# An antibody against a plasmid stabilization protein

An aspartate stands out on the helical face of this target, a plasmid stabilization system protein from the unclassified Parcubacteria group. It sits between histidines, beside a patch of hydrophobic side chains, and the binder is an antibody Fv. All structures here are models, and every verdict on binding is computed rather than measured.

Target sequence: MAKWTIILSPLAIGHFNDLQPKQRQIIAHAIDRMHDNPFIGDVKALQGKEWKGRYRKRVGRFRIIFIPYQKILHIKISAIVMRSEQTYW

Starting antibody: VH: EVQLVESGGGLVQPGGSLRLSCATSGFTITLYTMSWVRQPPGKALEWLGFIRHGKKGPTTEYSASVKGRFSISRDNSQSILYLQMNTLRAEDSATYYCAREHPIYFAMAYWGQGTSVTVSS VL: DIVMTQSPSSLAVSAGEKVTMSCKSSQSLKWDNPNSSLLAWYQQKPGQSPKLLIYWGSRRASGVPDRFTGSGSGTDFTLTINGVQAEDLAVYYCKQDLNGYTFGGGTKLELK

Modelled complex:
């Protein structure tokens, strides 16, 4: 398997389940590629104290919000939200 | 820790009914699609049906071999998945497993230990 | 109705050998975009529940050793075990995930 282990939060699973079928395919493949390297593509660190240590990966009109734990090579995906939506995590 | 534990198997006469339970823990049952799969002794795995994620009105889908005779339901508050089996036949004799899909990849990543059903007179 | 056909039904090997087994689908299992196939492989050891090995035709599940490789796309898929070990003795099933689910008939791997 790839180098990183990925865990989705309950909130992120709910977000994924609410996507339209075509968007689910696109997001699923983007998440799968994160096993190899989560920082490839349109990735930036989020700003602000409530977002410290969090990154967003842009995939089309969506953002995948995640927390990398480099020491153990784990990624927690905390949310999957549209780019125009207010972000709360 | 994710756990799936089937129960309710046993001996039943042809034409009878039986309800299997799959007790779950370690996850929120409404977030995941869950399946029932059976395996007759010495034979291949056979998917029976699933209940899709969703808190209200989740959809179900069944294999042609059991459609109309079996139904899948769940109790969200107790985190239990059910398989109601009606009009049982000898060919329904098998070990019955419940399984949970991976939320992204669709594959059945978690399986219970199985419960045995024997249909004979 | 998607029919899954596995071959061979059984084979016997010595430890350390490379083995391949085939799974064929009556219909293409490709997603529209991207180019992945909705095909999974499972291992079932005697007396145990099935265990997921491969998803999407070629992606190893968490904790699956590198000696297991899934390949192929569309209708023709192969599971390869590169250097069989004693703990790999099991029945291997493929499963299509495209429209409902269908398991293949299985390939039994035995030690000789």

Numbering runs sequentially along each chain. Each mutant is built from, and compared with, the best design so far, called the parent sequence.

## The hydrophobic patch and the light-chain loops

Given heavy-chain T33N and I104V with light-chain P34Y, the antibody is predicted to bind better. Light-chain Pro34 makes no steady contact, whereas the larger tyrosine lies against target Gln25, Ile26 and His29. Heavy-chain Val104 keeps the isoleucine's hold on target Leu8, Phe16 and Ala28, and position 33 stays out of contact. The tyrosine's added surface is a plausible cause, though it is not tested alone. All three swaps carry forward.

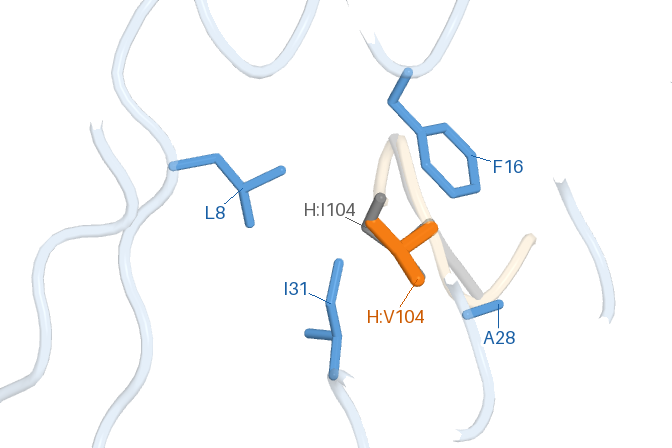
Heavy-chain I104V beside target Leu8, Phe16, Ala28 and Ile31, with the old side chain gray, the new one orange and the target blue. Here and below, any dashes link polar atoms that lie close in one sampled model; some don't hold up in repeat predictions, and the text doesn't count them.

The mutant with light-chain D32T, Y34M and R59N is a far worse predicted binder than the parent sequence. Arg59, in CDR-L2, forms salt bridges with target Asp32 and Asp36, while neutral asparagine manages only a hydrogen bond to Asp32. Met34 also gives up target Ile26, and Thr32 loses a faint touch on target Gln25. Losing the charge pairing probably costs most.

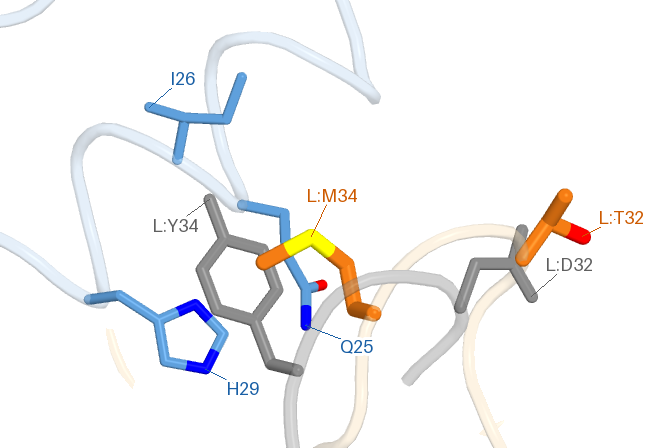
Light-chain Y34M and D32T near target Gln25, Ile26 and His29.

The predicted effect of light-chain D32E, N35D and G100P is improved binding. Glu32 only grazes target Gln25, as the aspartate does, and the other two positions make no steady contact. Light-chain Ser36 gains a hydrogen bond to target His29, but other contacts fade, including light-chain Tyr34 against target Ile26. The contacts do not explain the gain well. These swaps join the parent sequence.

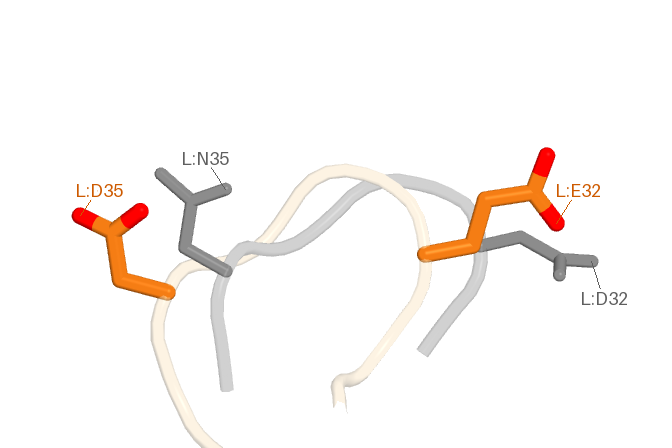
Light-chain D32E and N35D, with no target residue close enough to draw.

## CDR-H1, CDR-H3 and their neighbors

Combining heavy-chain L31H and Y32I with light-chain W56V badly hurts predicted binding. In the parent, heavy-chain Leu31 covers target Pro10 and Ile13, Tyr32 also meets Ile13, and light-chain Trp56 spans target Ala28, His29 and Asp32. The mutant has no reliable pose, perhaps because it loses nonpolar surface in both regions.

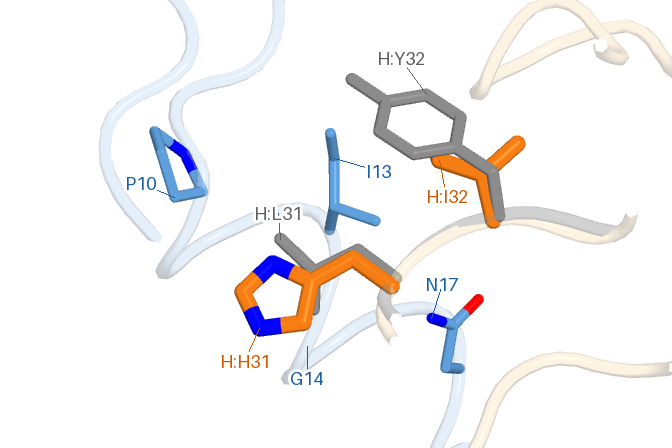
Heavy-chain L31H and Y32I, laid onto the parent's pose near target Pro10, Ile13 and Asn17.

After heavy-chain P103L with light-chain E32M and Y34W, the antibody is expected to bind far more loosely. Heavy-chain Pro103 normally rests on target Ile13, and light-chain Tyr34 on target Gln25 and His29. No convincing complex emerges. Proline restricts the backbone, so replacing it may unsettle CDR-H3.

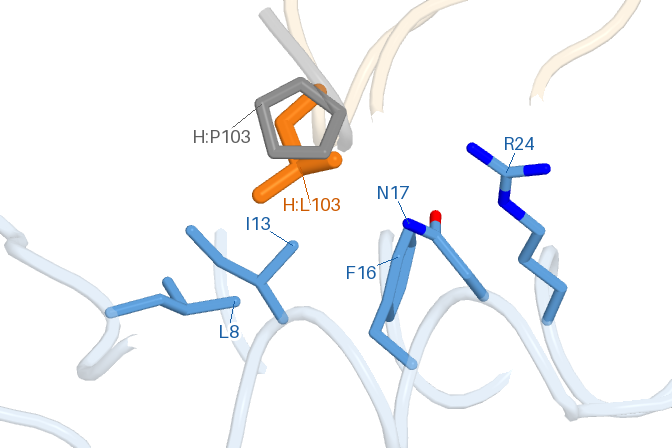
Heavy-chain P103L near target Leu8, Ile13, Phe16 and Asn17.

If the heavy chain receives H53Q, P103Y and V104D, binding is predicted to be much weaker. The parent's His53 leans on target Asn17, and Val104 sits against target Leu8, Phe16 and Ala28. The mutant's placement is uncertain, but burying aspartate in that oily patch should be costly, since nothing there replaces the water around its charge.

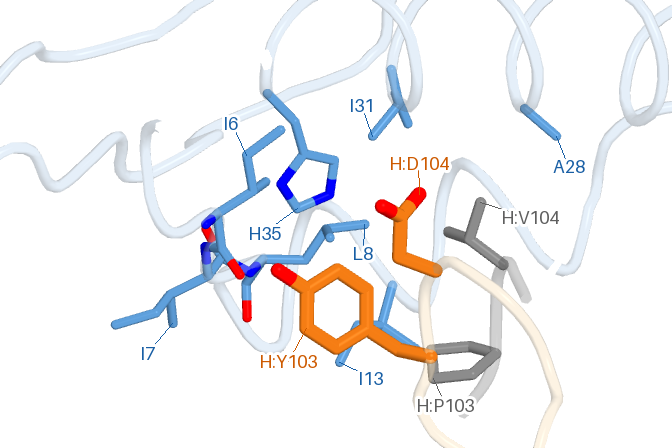
Heavy-chain V104D and P103Y, laid onto the parent's pose near target Leu8, Ile13, Ala28 and Ile31.

## Around target Asp32 and His35

The mutant carrying heavy-chain P103N and Y105F with light-chain R59H is a much poorer predicted binder. Heavy-chain Asn103 trades contact with target Ile13 for a hydrogen bond to target Asn17. Phe105 loses the tyrosine's hydrogen bond to target His35 but reaches target Ile31. Light-chain His59 hydrogen-bonds to target Asp32 without either salt bridge, suggesting that hydrogen bonding is a poor substitute for charge here.

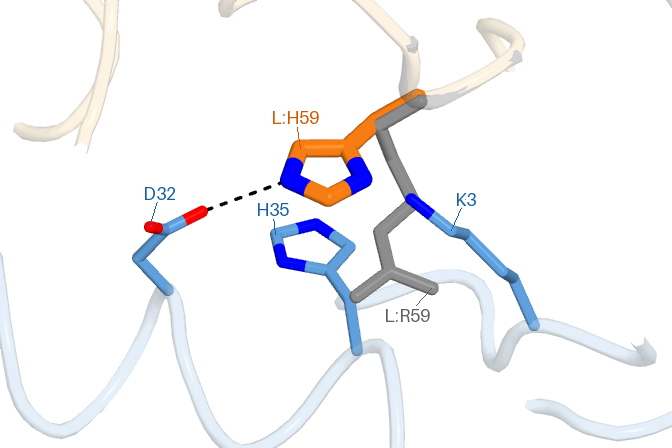
Light-chain R59H near target Lys3, Asp32 and His35, with the parent laid onto the mutant's pose.

With heavy-chain H102N, V104I and Y105L, predicted binding is sharply reduced. Ile104 extends to target Ile31, and position 102 stays out of contact. Leu105, however, loses the tyrosine's grip on target Asp32 and His35, and heavy-chain Pro103 slips off target Ile13. Position 105 seems to need a ring's reach and flat face.

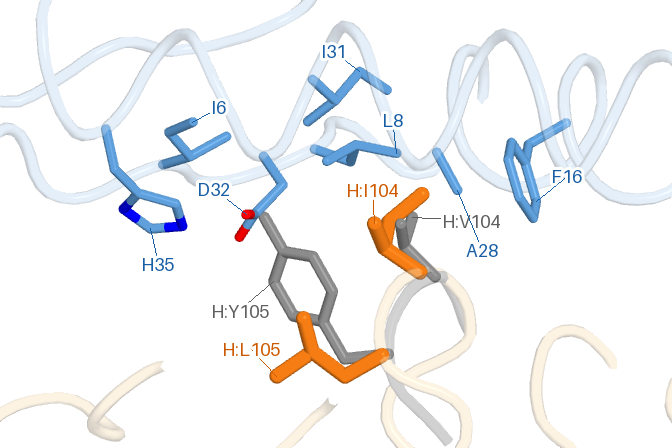
Heavy-chain V104I and Y105L near target Leu8, Phe16, Ile31, Asp32 and His35.

## The flanks of the site

Heavy-chain L31D with light-chain Y34P and Y55K greatly harms predicted binding, leaving no dependable pose. Aspartate is ill suited to the leucine's place on target Pro10 and Ile13. Proline removes the ring beside target Gln25 and His29, and lysine replaces a framework tyrosine that hydrogen-bonds to target His35. Any of these could contribute.

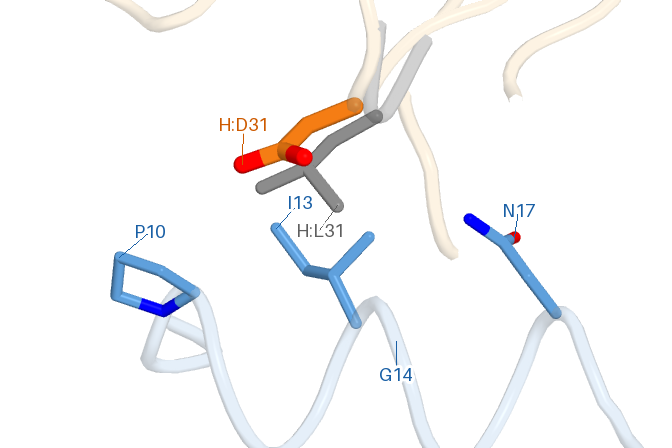
Heavy-chain L31D, laid onto the parent's pose near target Pro10, Ile13 and Asn17.

After heavy-chain L31F with light-chain Y55E and R59K, the antibody is expected to bind far less tightly, and its position cannot be modeled with confidence. Lysine keeps the charge but lacks arginine's broad hydrogen-bonding tip. Glutamate brings negative charge near target Asp32, and phenylalanine may crowd the leucine's spot on target Pro10 and Ile13.

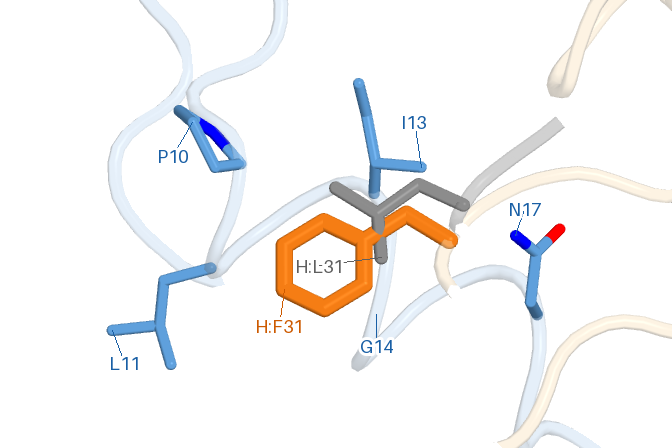
Heavy-chain L31F near target Pro10, Leu11, Ile13 and Asn17.

## The hydrophobic patch and nearby rings

Given heavy-chain V104F with light-chain W31H and Y34F, the antibody is predicted to bind far worse. Heavy-chain Phe104 adds target Ile31 to the valine's contacts, and light-chain Phe34 keeps the tyrosine's. The smaller light-chain His31 retains target Gln25 but loses His29, and light-chain Ser36 and Tyr55 lose their hydrogen bonds to the target's histidines. Extra bulk in the patch may disturb the fit nearby.

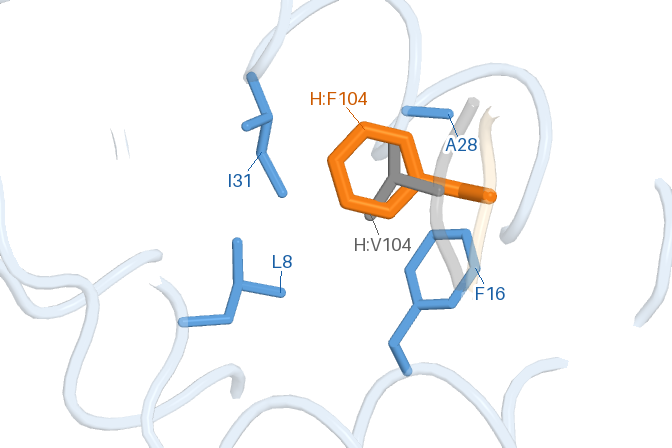
Heavy-chain V104F against target Leu8, Phe16, Ala28 and Ile31.

The mutant with heavy-chain H53Y and V104I plus light-chain Y34L is a worse predicted binder than the parent sequence. Heavy-chain Tyr53 adds a hydrogen bond to the backbone of target Asn17, Ile104 reaches target Ile31, and light-chain Leu34 still meets target Gln25 and His29. Light-chain Tyr55 shifts its hydrogen bond from target His35 to Asp32. These contacts offer no clear reason for the decline.

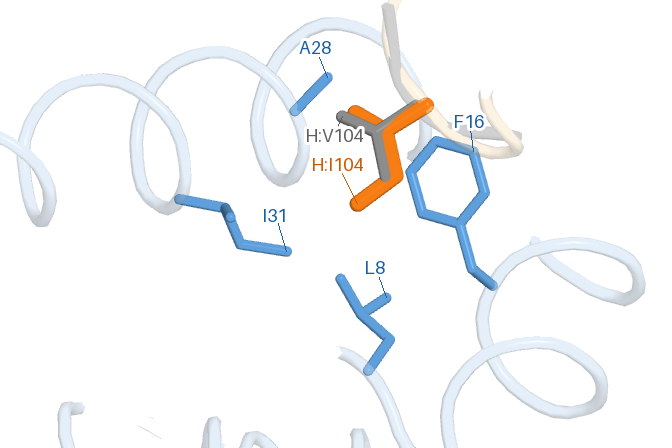
Heavy-chain V104I against target Leu8, Phe16, Ala28 and Ile31.

The computed effect of heavy-chain T28D, Y105F and F106Y is stronger binding. Positions 28 and 106 make no steady contact before or after. Phe105 gives up the hydrogen bond to target His35 but lies against target Ile31, Asp32 and His35. Heavy-chain Val104 now reaches Ile31 too, and light-chain Tyr55 and Arg59 close in on His35. Snugger packing may explain the gain, and it suggests that the earlier mutant containing Y105F suffers from its other swaps. All three carry forward.

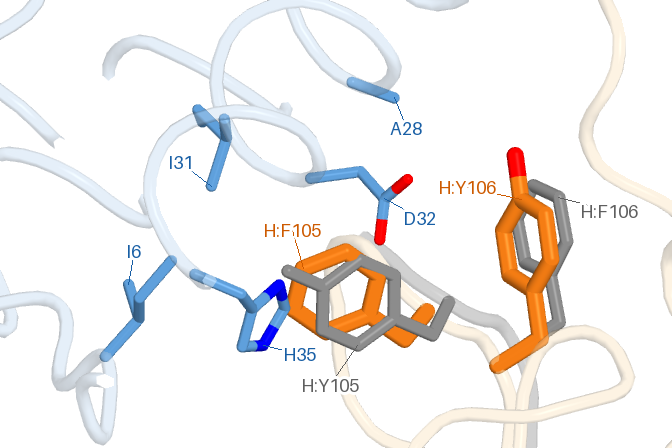
Heavy-chain Y105F and F106Y near target Ile31, Asp32 and His35.

## Contacts along the two helices

Heavy-chain P103K with light-chain W31S and W56Y severely hurts predicted binding, and no trustworthy pose results. The parent's tryptophans together cover target Gln25, Ala28, His29 and Asp32. Shrinking both probably strips much of that cover, while lysine puts a flexible, charged side chain beside target Ile13.

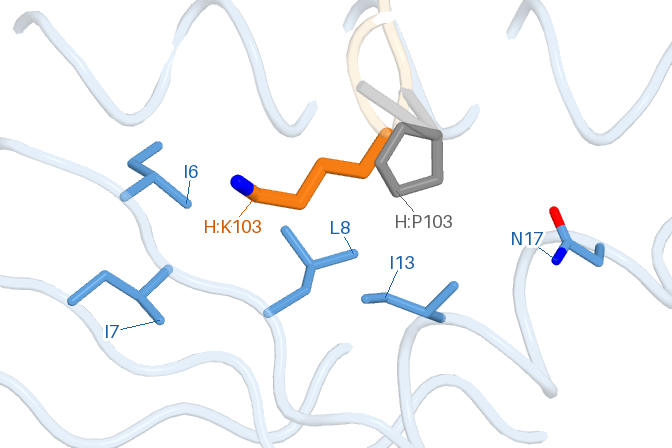
Heavy-chain P103K near target Leu8, Ile13 and Asn17.

After heavy-chain L31M with light-chain Y34F and R59A, the antibody is expected to bind much more loosely. Heavy-chain Met31 and light-chain Phe34 preserve their predecessors' contacts, although light-chain Trp31 loses target His29. Light-chain Ala59 makes no steady contact, so the salt bridges to target Asp32 and Asp36 vanish. That is the likeliest cause.

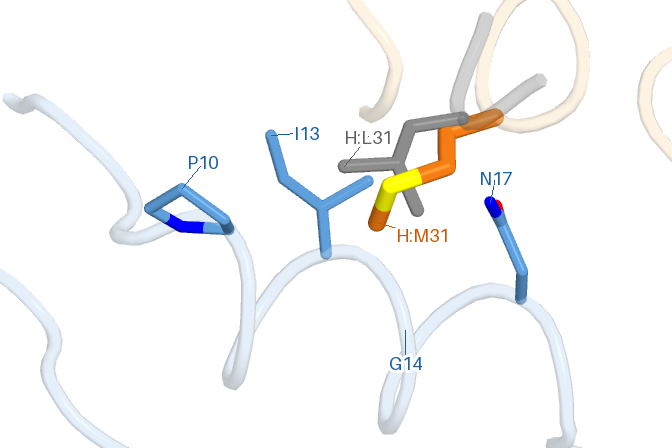
Heavy-chain L31M near target Pro10, Ile13 and Asn17.

## The whole interface

The best design carries heavy-chain T28D, T33N, I104V, Y105F and F106Y, with light-chain D32E, P34Y, N35D and G100P. Its modeled interface is confident, and it is predicted to bind far better than the starting antibody.

Final antibody: VH: EVQLVESGGGLVQPGGSLRLSCATSGFDITLYNMSWVRQPPGKALEWLGFIRHGKKGPTTEYSASVKGRFSISRDNSQSILYLQMNTLRAEDSATYYCAREHPVFYAMAYWGQGTSVTVSS VL: DIVMTQSPSSLAVSAGEKVTMSCKSSQSLKWENYDSSLLAWYQQKPGQSPKLLIYWGSRRASGVPDRFTGSGSGTDFTLTINGVQAEDLAVYYCKQDLNPYTFGGGTKLELK

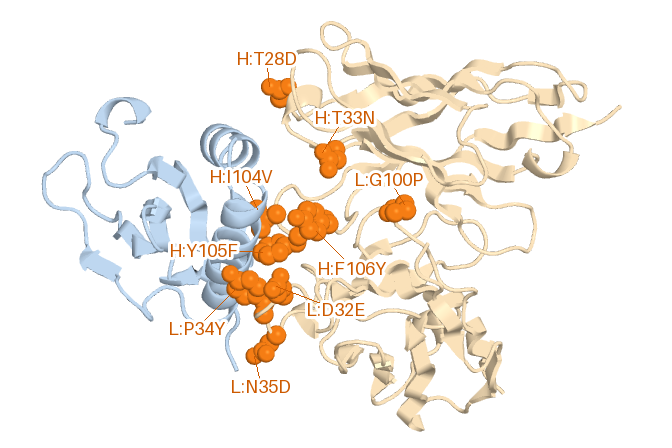
The final complex, with the target pale blue, the antibody pale orange and the changed side chains as orange spheres.

Because the swaps come in groups, each position's preference is an inference. The predictions favor arginine at light-chain 59, paired with target Asp32 and Asp36 despite nearby Lys3. They favor tryptophans at light-chain 31 and 56 and tyrosine at 34 along the helix bearing target His29, with tyrosine at 55 against target His35.

On the heavy chain, they favor a compact valine at 104 for target Leu8, Phe16, Ala28 and Ile31, and an aromatic ring at 105, which needs no hydroxyl. Leu31, Tyr32 and Pro103 cover target Ile13, and His53 meets target Asn17. The models argue against replacing that arginine or proline, shrinking the tryptophans, or putting charge against the hydrophobic surfaces.